User: The target is a transporter from Nautilia, possibly just one domain of it: MNKLIGEITDIQSLERLNLIKCKVGSQTVNVLMLEMNIDMKPGKKAELLIKPTAVSISGERCSFENSLRGQISEINKGEILSSITVDVEGFEIECIMLSEYDNFEKNVFVMFKANDVAIGKVFE

The starting design is an 86-residue minibinder: SDPLEELQEASRKLIKAFPEAILEAFESVARQYGLDSSQFRRALESGDPILARVAMYESLGGDPGDIPEEVVEALADEFKAVLRRQ

The predicted pose of the binder on its target:
């Protein structure tokens, strides 16, 4: 399980749908969730949780909901699955993918959907 | 002391070094909380430590927001107990 620490900078709500923007270093993470059951507001820090299997890597920037610039720091190749670790703003993000997709340059974009991010603890 | 971080650190060590012991510990907690341990057992038997970590987290509910803190704490405690016995 990947964990980032970000500062909540904006919350946009429409009925039960919430778009939460968090600053992680110099980059922004978007979180899309139904119903907020945590007392969130701009200025608070939050844990951002993403499954390693929900993370993709690209050499090119795309119009994904989340696209974070980082550098590959480790590759562990398995028979079927490979684990790729990317340094993003001082956080290590693990990306798990099929071993056939392991030819990347060092500088990459880590990509994931806004609804694949969960908010864990929120801090004062 | 983050139970999720403790669980992850212990599982990486135990999956490689003591796969039979971690399976027994996981099955004990899975029985207590009504989890399915069959995917984790199969992944460990394959000898692929990456697949074993994936199977472990999928057994905990799949989605990051759905992982019960109580189960994570129980697993972390059991895995640390296995490490102490080695």
């Amino acid at each position: 399980m990947n964990k980032l620490i970000g500062e909540i900078t904006d919350i946009q709500s429409l009925e039960r749908l919430n778009l939460i923007k968090c600053k992680v270093g110099s980059q922004t993470v978007n979180v899309l969730m139904l119903e907020m059951n945590i007392d969130m507001k701009p200025g608070k820090k939050a844990e951002l949780l993403i499954k390693p299997t929900a993370v993709s890597i690209s050499g090119e920037r795309c119009s994904f909901e989340n696209s974070l610039r980082g550098q590959i720091s480790e590759i562990n190749k398995g028979e079927i699955l490979s684990s790729i670790t990317v340094d993003v703003e001082g956080f290590e993000i693990e990306c798990i993918m099929l071993s056939e997709y392991d030819n990347f340059e060092k500088n990459v974009f880590v990509m994931f959907k806004a609804n694949d991010v969960a908010i864990g603890k929120v801090f004062e | 002391s983050d139970p999720l971080e403790e669980l992850q650190e212990a599982s990486r060590k135990l999956i490689k070094a003591f796969p039979e012991a971690i399976l027994e510990a996981f099955e004990s907690v899975a029985r207590q909380y009504g989890l399915d341990s069959s995917q984790f057992r199969r992944a460990l038997e394959s000898g692929d430590p990456i697949l074993a970590r994936v199977a472990m987290y999928e057994s905990l509910g799949g989605d990051p927001g759905d992982i019960p803190e109580e189960v994570v704490e129980a697993l972390a405690d059991e895995f640390k107990a296995v490490l102490r016995r080695q």

Where does it sit?

Advisor: It lies against several target strands and the target's N-terminus. Binder helix 1 meets target Met1, Lys3 and Glu94. Helix 4 covers target Leu81, Ser82, Ser83, Ile96 and Thr53 and forms salt bridges with target Glu94 and Lys51. In the following loop, binder Pro64 rests on target Met1, Leu49, Lys51 and Ala118. All structures and effects on binding here are computed predictions, not measurements.

User: What does Glu5Ile + Glu58Ile do?

Advisor: Predicted binding is far weaker. Binder Glu5 in helix 1 pairs with target Lys3, and Glu58 in helix 4 with target Lys51. Isoleucine can form neither salt bridge, and the binder has no reliable placement. Either loss could be responsible.

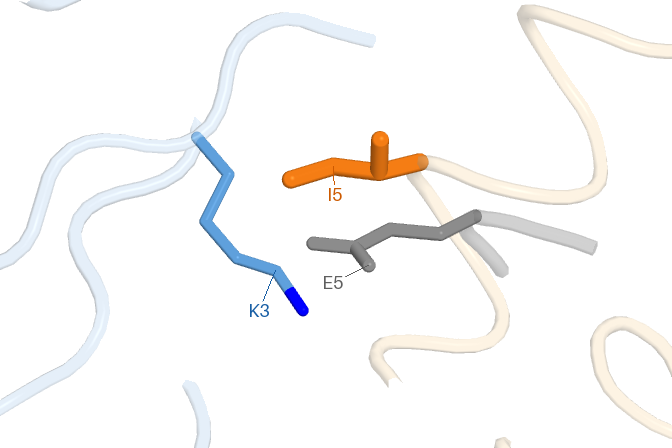
Glu5Ile beside target Lys3, with the old side chain gray, the new one orange and target residues blue. Only one of the repeated predictions is pictured each time, with dashes for its possible hydrogen bonds; the description keeps to bonds found in a majority of the models.

User: And Leu4Ile?

Advisor: It ranks worse than the start. Leu4, in helix 1, lies against target Met1. Isoleucine is equally nonpolar but branches nearer the backbone. Its pose is uncertain, so the contacts offer no explanation.

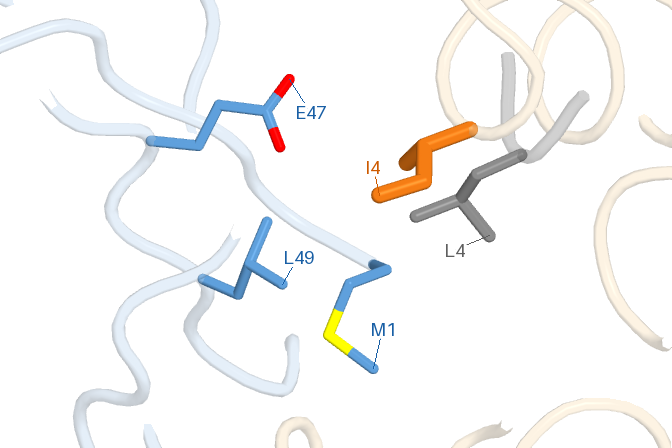
Leu4Ile with target Met1, Glu47 and Leu49.

User: How does Asp2Lys fare?

Advisor: Computed binding goes down. Asp2, ahead of helix 1, forms a salt bridge with target Lys3 but also sits near the like-charged target Glu47. Lysine would reverse both relationships, though the model is too unsure of the pose to show whether that matters.

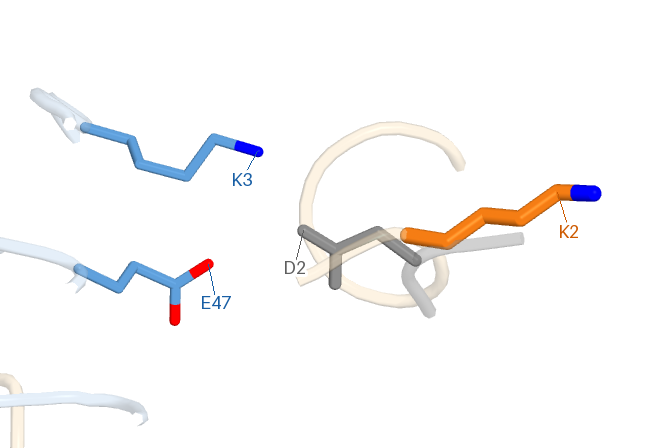
Asp2Lys with target Lys3 and Glu47.

User: What about Ile50Tyr + Asp63Met?

Advisor: The modelled interface deteriorates sharply. Ile50, in helix 4, nestles against target Leu81, Ser82, Ser83 and Ile96, while loop residue Asp63 only grazes target Lys51. Tyrosine may be too bulky for that patch, but there is no dependable pose, and the substitutions are not separated.

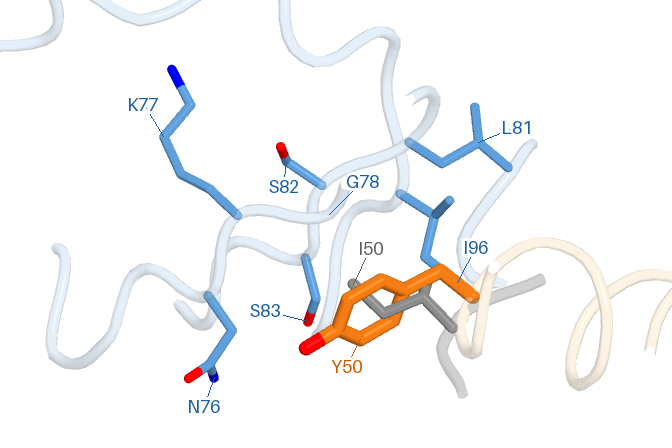
Ile50Tyr with target residues including Leu81, Ser82, Ser83 and Ile96.

User: What happens with Leu4Ile + Tyr57Trp?

Advisor: This design ranks better and becomes the running best. Ile4 keeps the contact with target Met1 and adds target Leu49. In helix 4, Tyr57 only brushes that methionine, whereas the broader tryptophan ring settles against it. Binder Glu69 also gains a salt bridge with target Lys121. Since Leu4Ile alone ranks worse, the benefit probably comes from tryptophan or from the pairing.

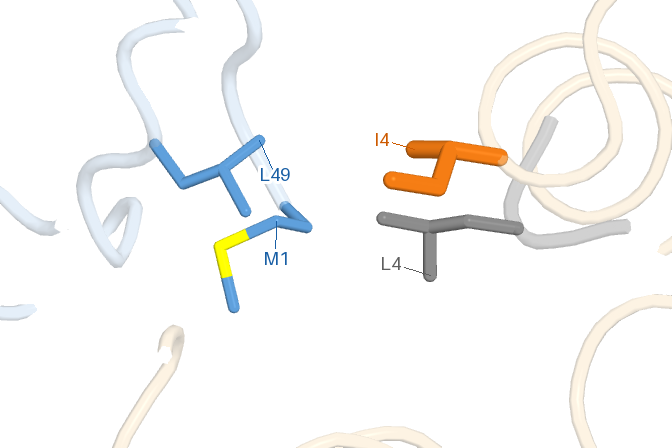
Leu4Ile with target Met1 and Leu49.

User: And Asp2Thr + Glu58Arg?

Advisor: Predicted binding is weaker than for the running best. The acids that pair with target Lys3 and Lys51 are both gone, and arginine would bring a positive charge toward the latter. That repulsion is a plausible cause, but the placement is unreliable.

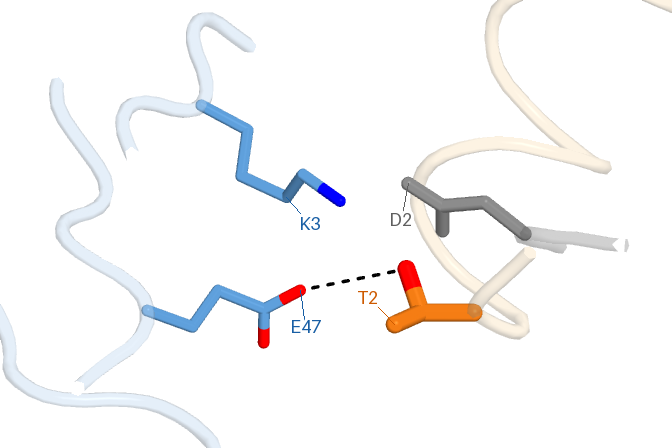
Asp2Thr with target Lys3 and Glu47.

User: What does Ile67Ala + Glu69Lys do?

Advisor: It ranks worse, with no trustworthy pose. Loop residue Ile67 has only a glancing contact with target Met1, while Glu69, in helix 5, pairs with target Lys121. The charge reversal is the likelier problem, although the smaller alanine could also loosen the loop.

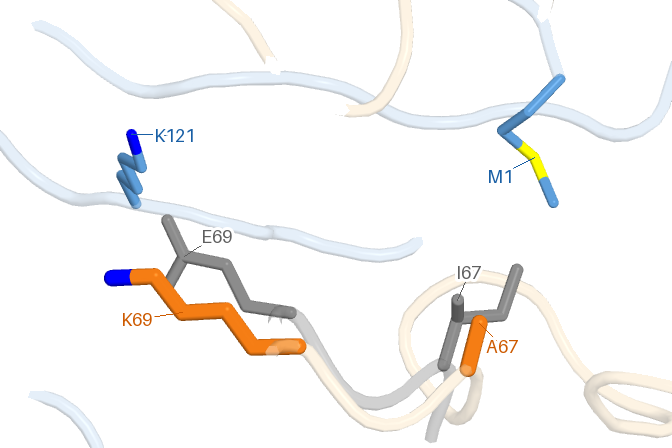
Glu69Lys and Ile67Ala with target Met1 and Lys121.

User: How about Asp2Arg + Glu58Asp?

Advisor: Computed binding is about unchanged, so the running best stays. Asp58 keeps the salt bridge with target Lys51 despite its shorter reach. Arg2 only skims target Lys3, but binder Ser1 gains backbone hydrogen bonds to target Lys3 and Glu47, perhaps compensating. Position 2 apparently need not be acidic in this setting.

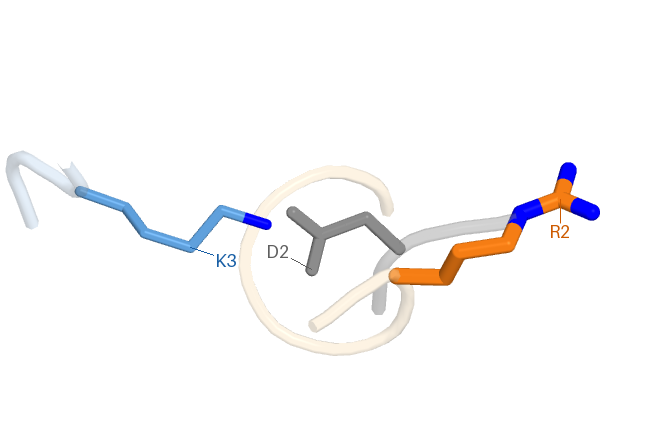
Asp2Arg beside target Lys3.

User: And Gln8Asn?

Advisor: The modelled interface improves, making this the running best. Gln8, in helix 1, hydrogen-bonds to the backbone of target Met1 in the starting design, but hardly reaches that residue once Ile4 and Trp57 are present. Asparagine restores the bond, suggesting that the shorter amide suits the new spacing.

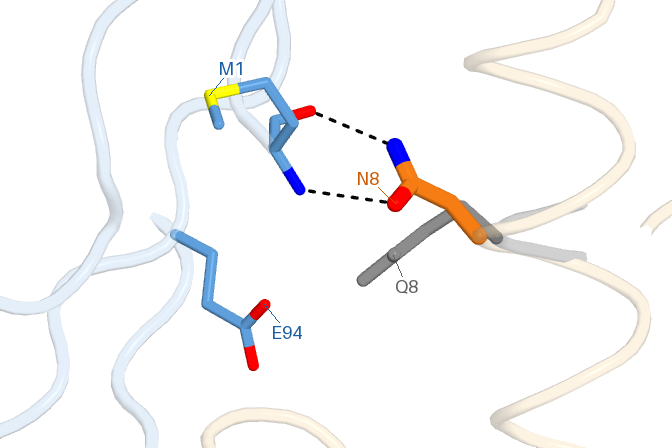
Gln8Asn with target Met1 and Glu94.

User: What about Glu5Lys?

Advisor: It ranks about the same and is not kept. By now Glu5 leans on target Lys3 without a salt bridge, and Lys5 makes no lasting contact. Binder Ile4 picks up target Lys3, Val54 loses target Ile96, and Asp2 is no longer close to target Glu47. The charge at position 5 seems to matter little here.

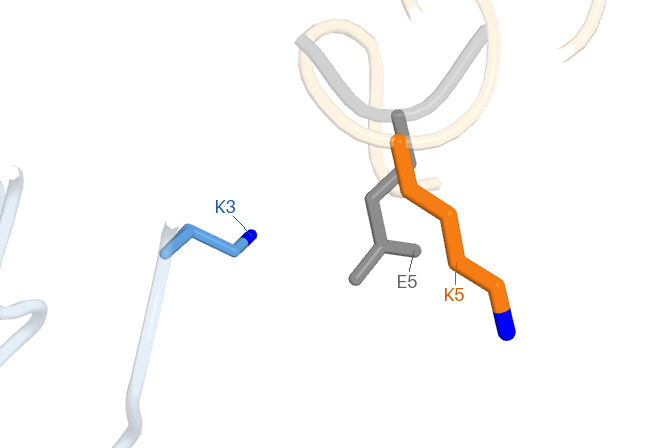
Glu5Lys beside target Lys3.

User: How does Pro64Met + Glu69Gln fare?

Advisor: Predicted binding is weaker. Pro64 rests on target Met1, Leu49 and Lys51; methionine keeps Lys51 but trades the others for target Ile50 and Ala118. Binder Gly62 loses its backbone hydrogen bond to target Lys51, and neutral Gln69 gives up the salt bridge with target Lys121. A looser loop, the missing charge or both could explain the drop.

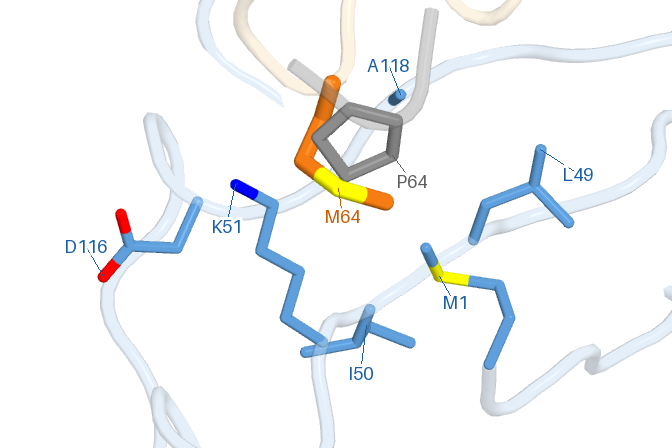
Pro64Met with target residues including Met1, Leu49, Ile50, Lys51 and Ala118.

User: And Arg53Tyr?

Advisor: Computed binding holds about level, and arginine stays. Arg53, in helix 4, forms a salt bridge with target Glu94, while tyrosine instead hydrogen-bonds to the backbone of target Met1. One polar contact seems to make up for the other.

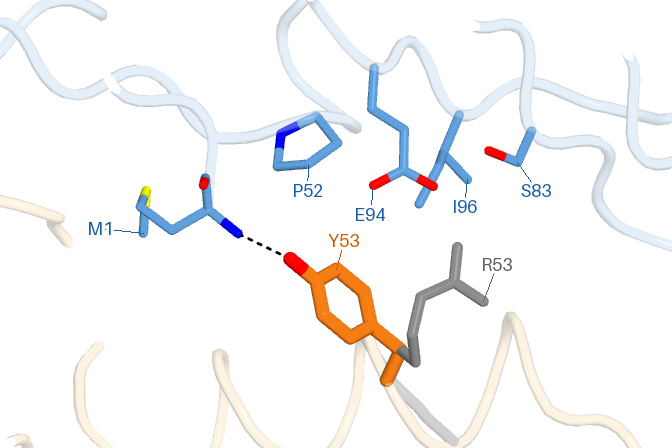
Arg53Tyr with target residues including Met1, Glu94 and Ile96.

User: What does Ile22Ala + Gly62Pro do?

Advisor: Computed binding goes up, and both substitutions join the running best. Position 22, in helix 2, has no persistent target contact before or after. Pro62 keeps glycine's backbone hydrogen bond to target Lys51, and binder Ile4 gains contact with target Lys3. Proline may stiffen the loop in a useful shape, but an indirect effect of Ala22 is also possible.

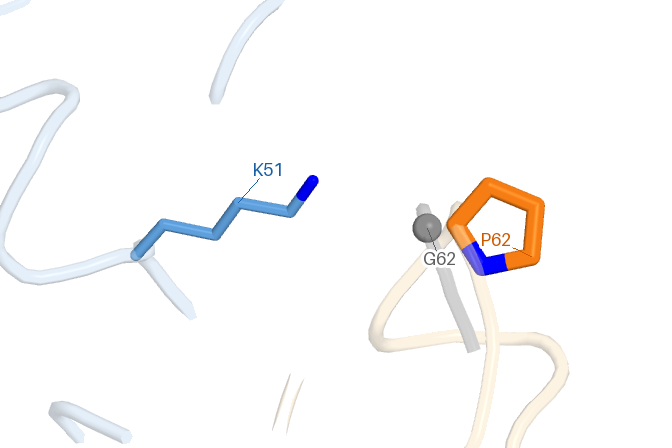
Gly62Pro beside target Lys51.

User: What about Ser46Thr?

Advisor: The ranking is essentially unchanged, so serine stays. Ser46, in helix 3, makes no regular target contact, and threonine only grazes target Glu79. An extra methyl group at this fringe appears to add little.

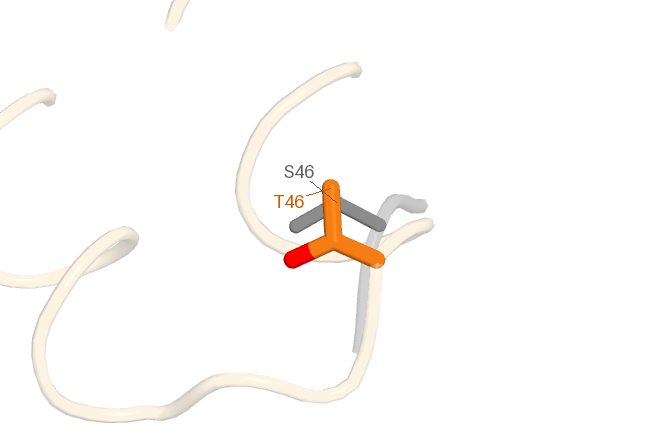
Ser46Thr, with no target residue close enough to be drawn.

User: And Trp57Tyr?

Advisor: It ranks far worse. Tyrosine still lies against target Met1 and even hydrogen-bonds to its backbone. Binder Gly61 gains a backbone hydrogen bond to target Lys51 and Pro64 reaches target Ala118, while Ile4 loses target Lys3. Those contacts do not explain so large a drop. This single substitution does isolate tryptophan's value, which may lie in its larger nonpolar face.

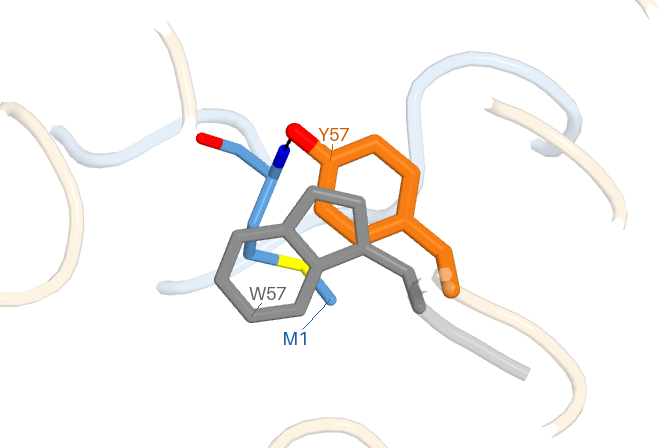
Trp57Tyr beside target Met1.

User: How does Arg53Ala + Trp57Arg do?

Advisor: The modelled interface deteriorates greatly, leaving no credible pose. Alanine cannot pair with target Glu94, and a charged, flexible arginine replaces the ring against target Met1. Losing tryptophan may be enough, so alanine's share is unknown.

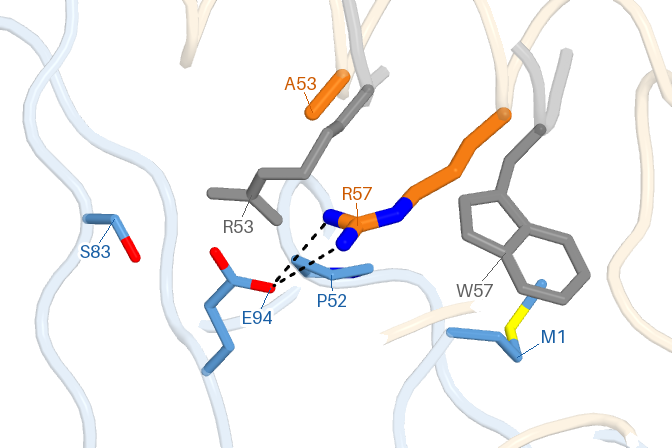
Trp57Arg and Arg53Ala with target Met1, Pro52, Ser83 and Glu94.

User: What about Asn8Leu + Trp57Tyr?

Advisor: Predicted binding is far weaker, and the binder's placement is uncertain. Leucine's side chain cannot make Asn8's hydrogen bond to the backbone of target Met1, and the ring beside that residue shrinks. Trp57Tyr alone already ranks far worse, so this says little about leucine.

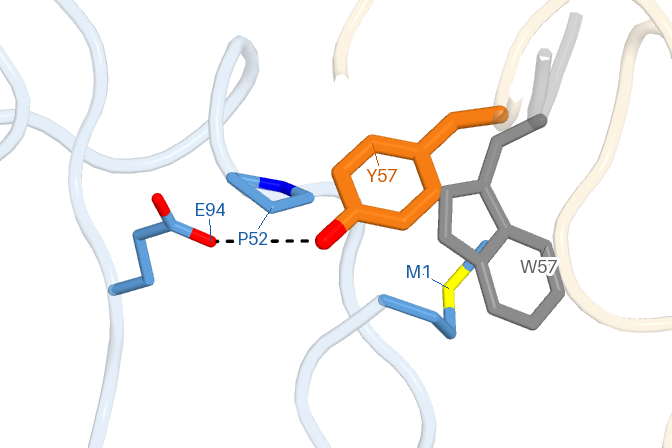
Trp57Tyr with target Met1, Pro52 and Glu94.

User: And Ile4Leu + Glu5Ile?

Advisor: This design ranks about level with the running best and is not kept. Leu4 retains target Met1 and Lys3 but loses Leu49, and Ile5 gives up glutamate's contact with target Lys3. Neither lost contact looks essential here.

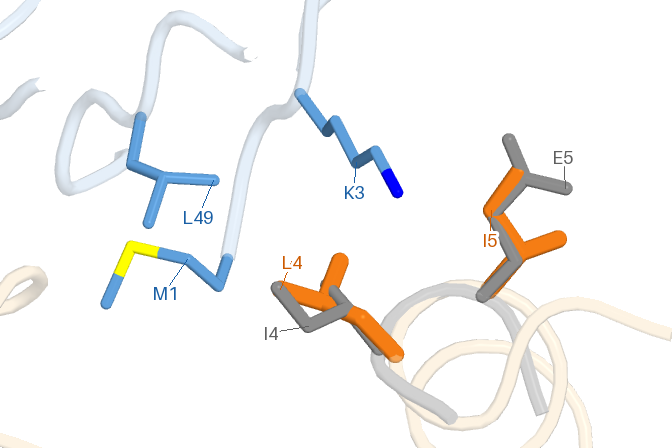
Ile4Leu and Glu5Ile with target Met1, Lys3 and Leu49.

User: Which design is best overall?

Advisor: The one carrying Leu4Ile + Gln8Asn + Ile22Ala + Tyr57Trp + Gly62Pro. It ranks far better than the start, and its interface is predicted with confidence.

Its sequence is: SDPIEELNEASRKLIKAFPEAALEAFESVARQYGLDSSQFRRALESGDPILARVAMWESLGPDPGDIPEEVVEALADEFKAVLRRQ

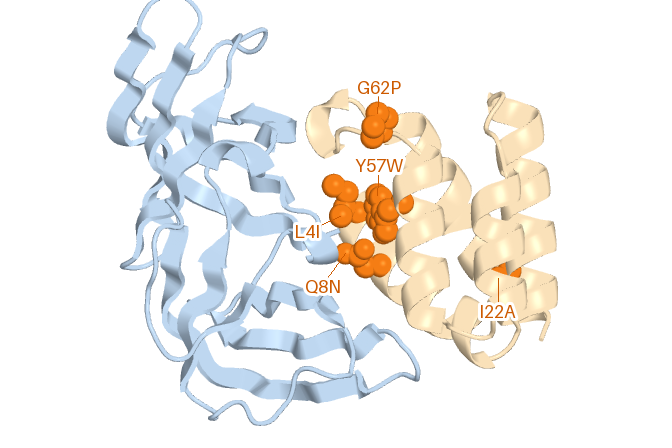
The whole final complex, with the target pale blue, the binder pale orange and side chains that differ from the start as orange spheres.

User: What does this target want from a binder?

Advisor: The predictions favor enclosing target Met1. The clearest preferences are tryptophan at binder position 57 against that residue and asparagine at 8 bonding to its backbone. Isoleucine or leucine at 4 and proline at 64 complete the nonpolar surround. Binder Ile50, Leu51 and Val54 cover the patch around target Leu81, Ile96 and Thr53, though none is varied alone.

Around these contacts, the favored designs keep an acid at binder 58 for target Lys51, Glu69 for target Lys121, and Arg12 and Arg53 for target Glu94, with tyrosine an even trade at 53. Proline at 62, introduced together with Ala22, keeps the backbone bond to target Lys51. Positions 5 and 46 look tolerant, while position 2 gives mixed results.

Above all, the predictions argue against replacing Trp57. Less certainly, since the evidence comes from paired substitutions, they disfavor a bulky ring at 50, methionine at 64 and removing or reversing the negative charge at 58 or 69.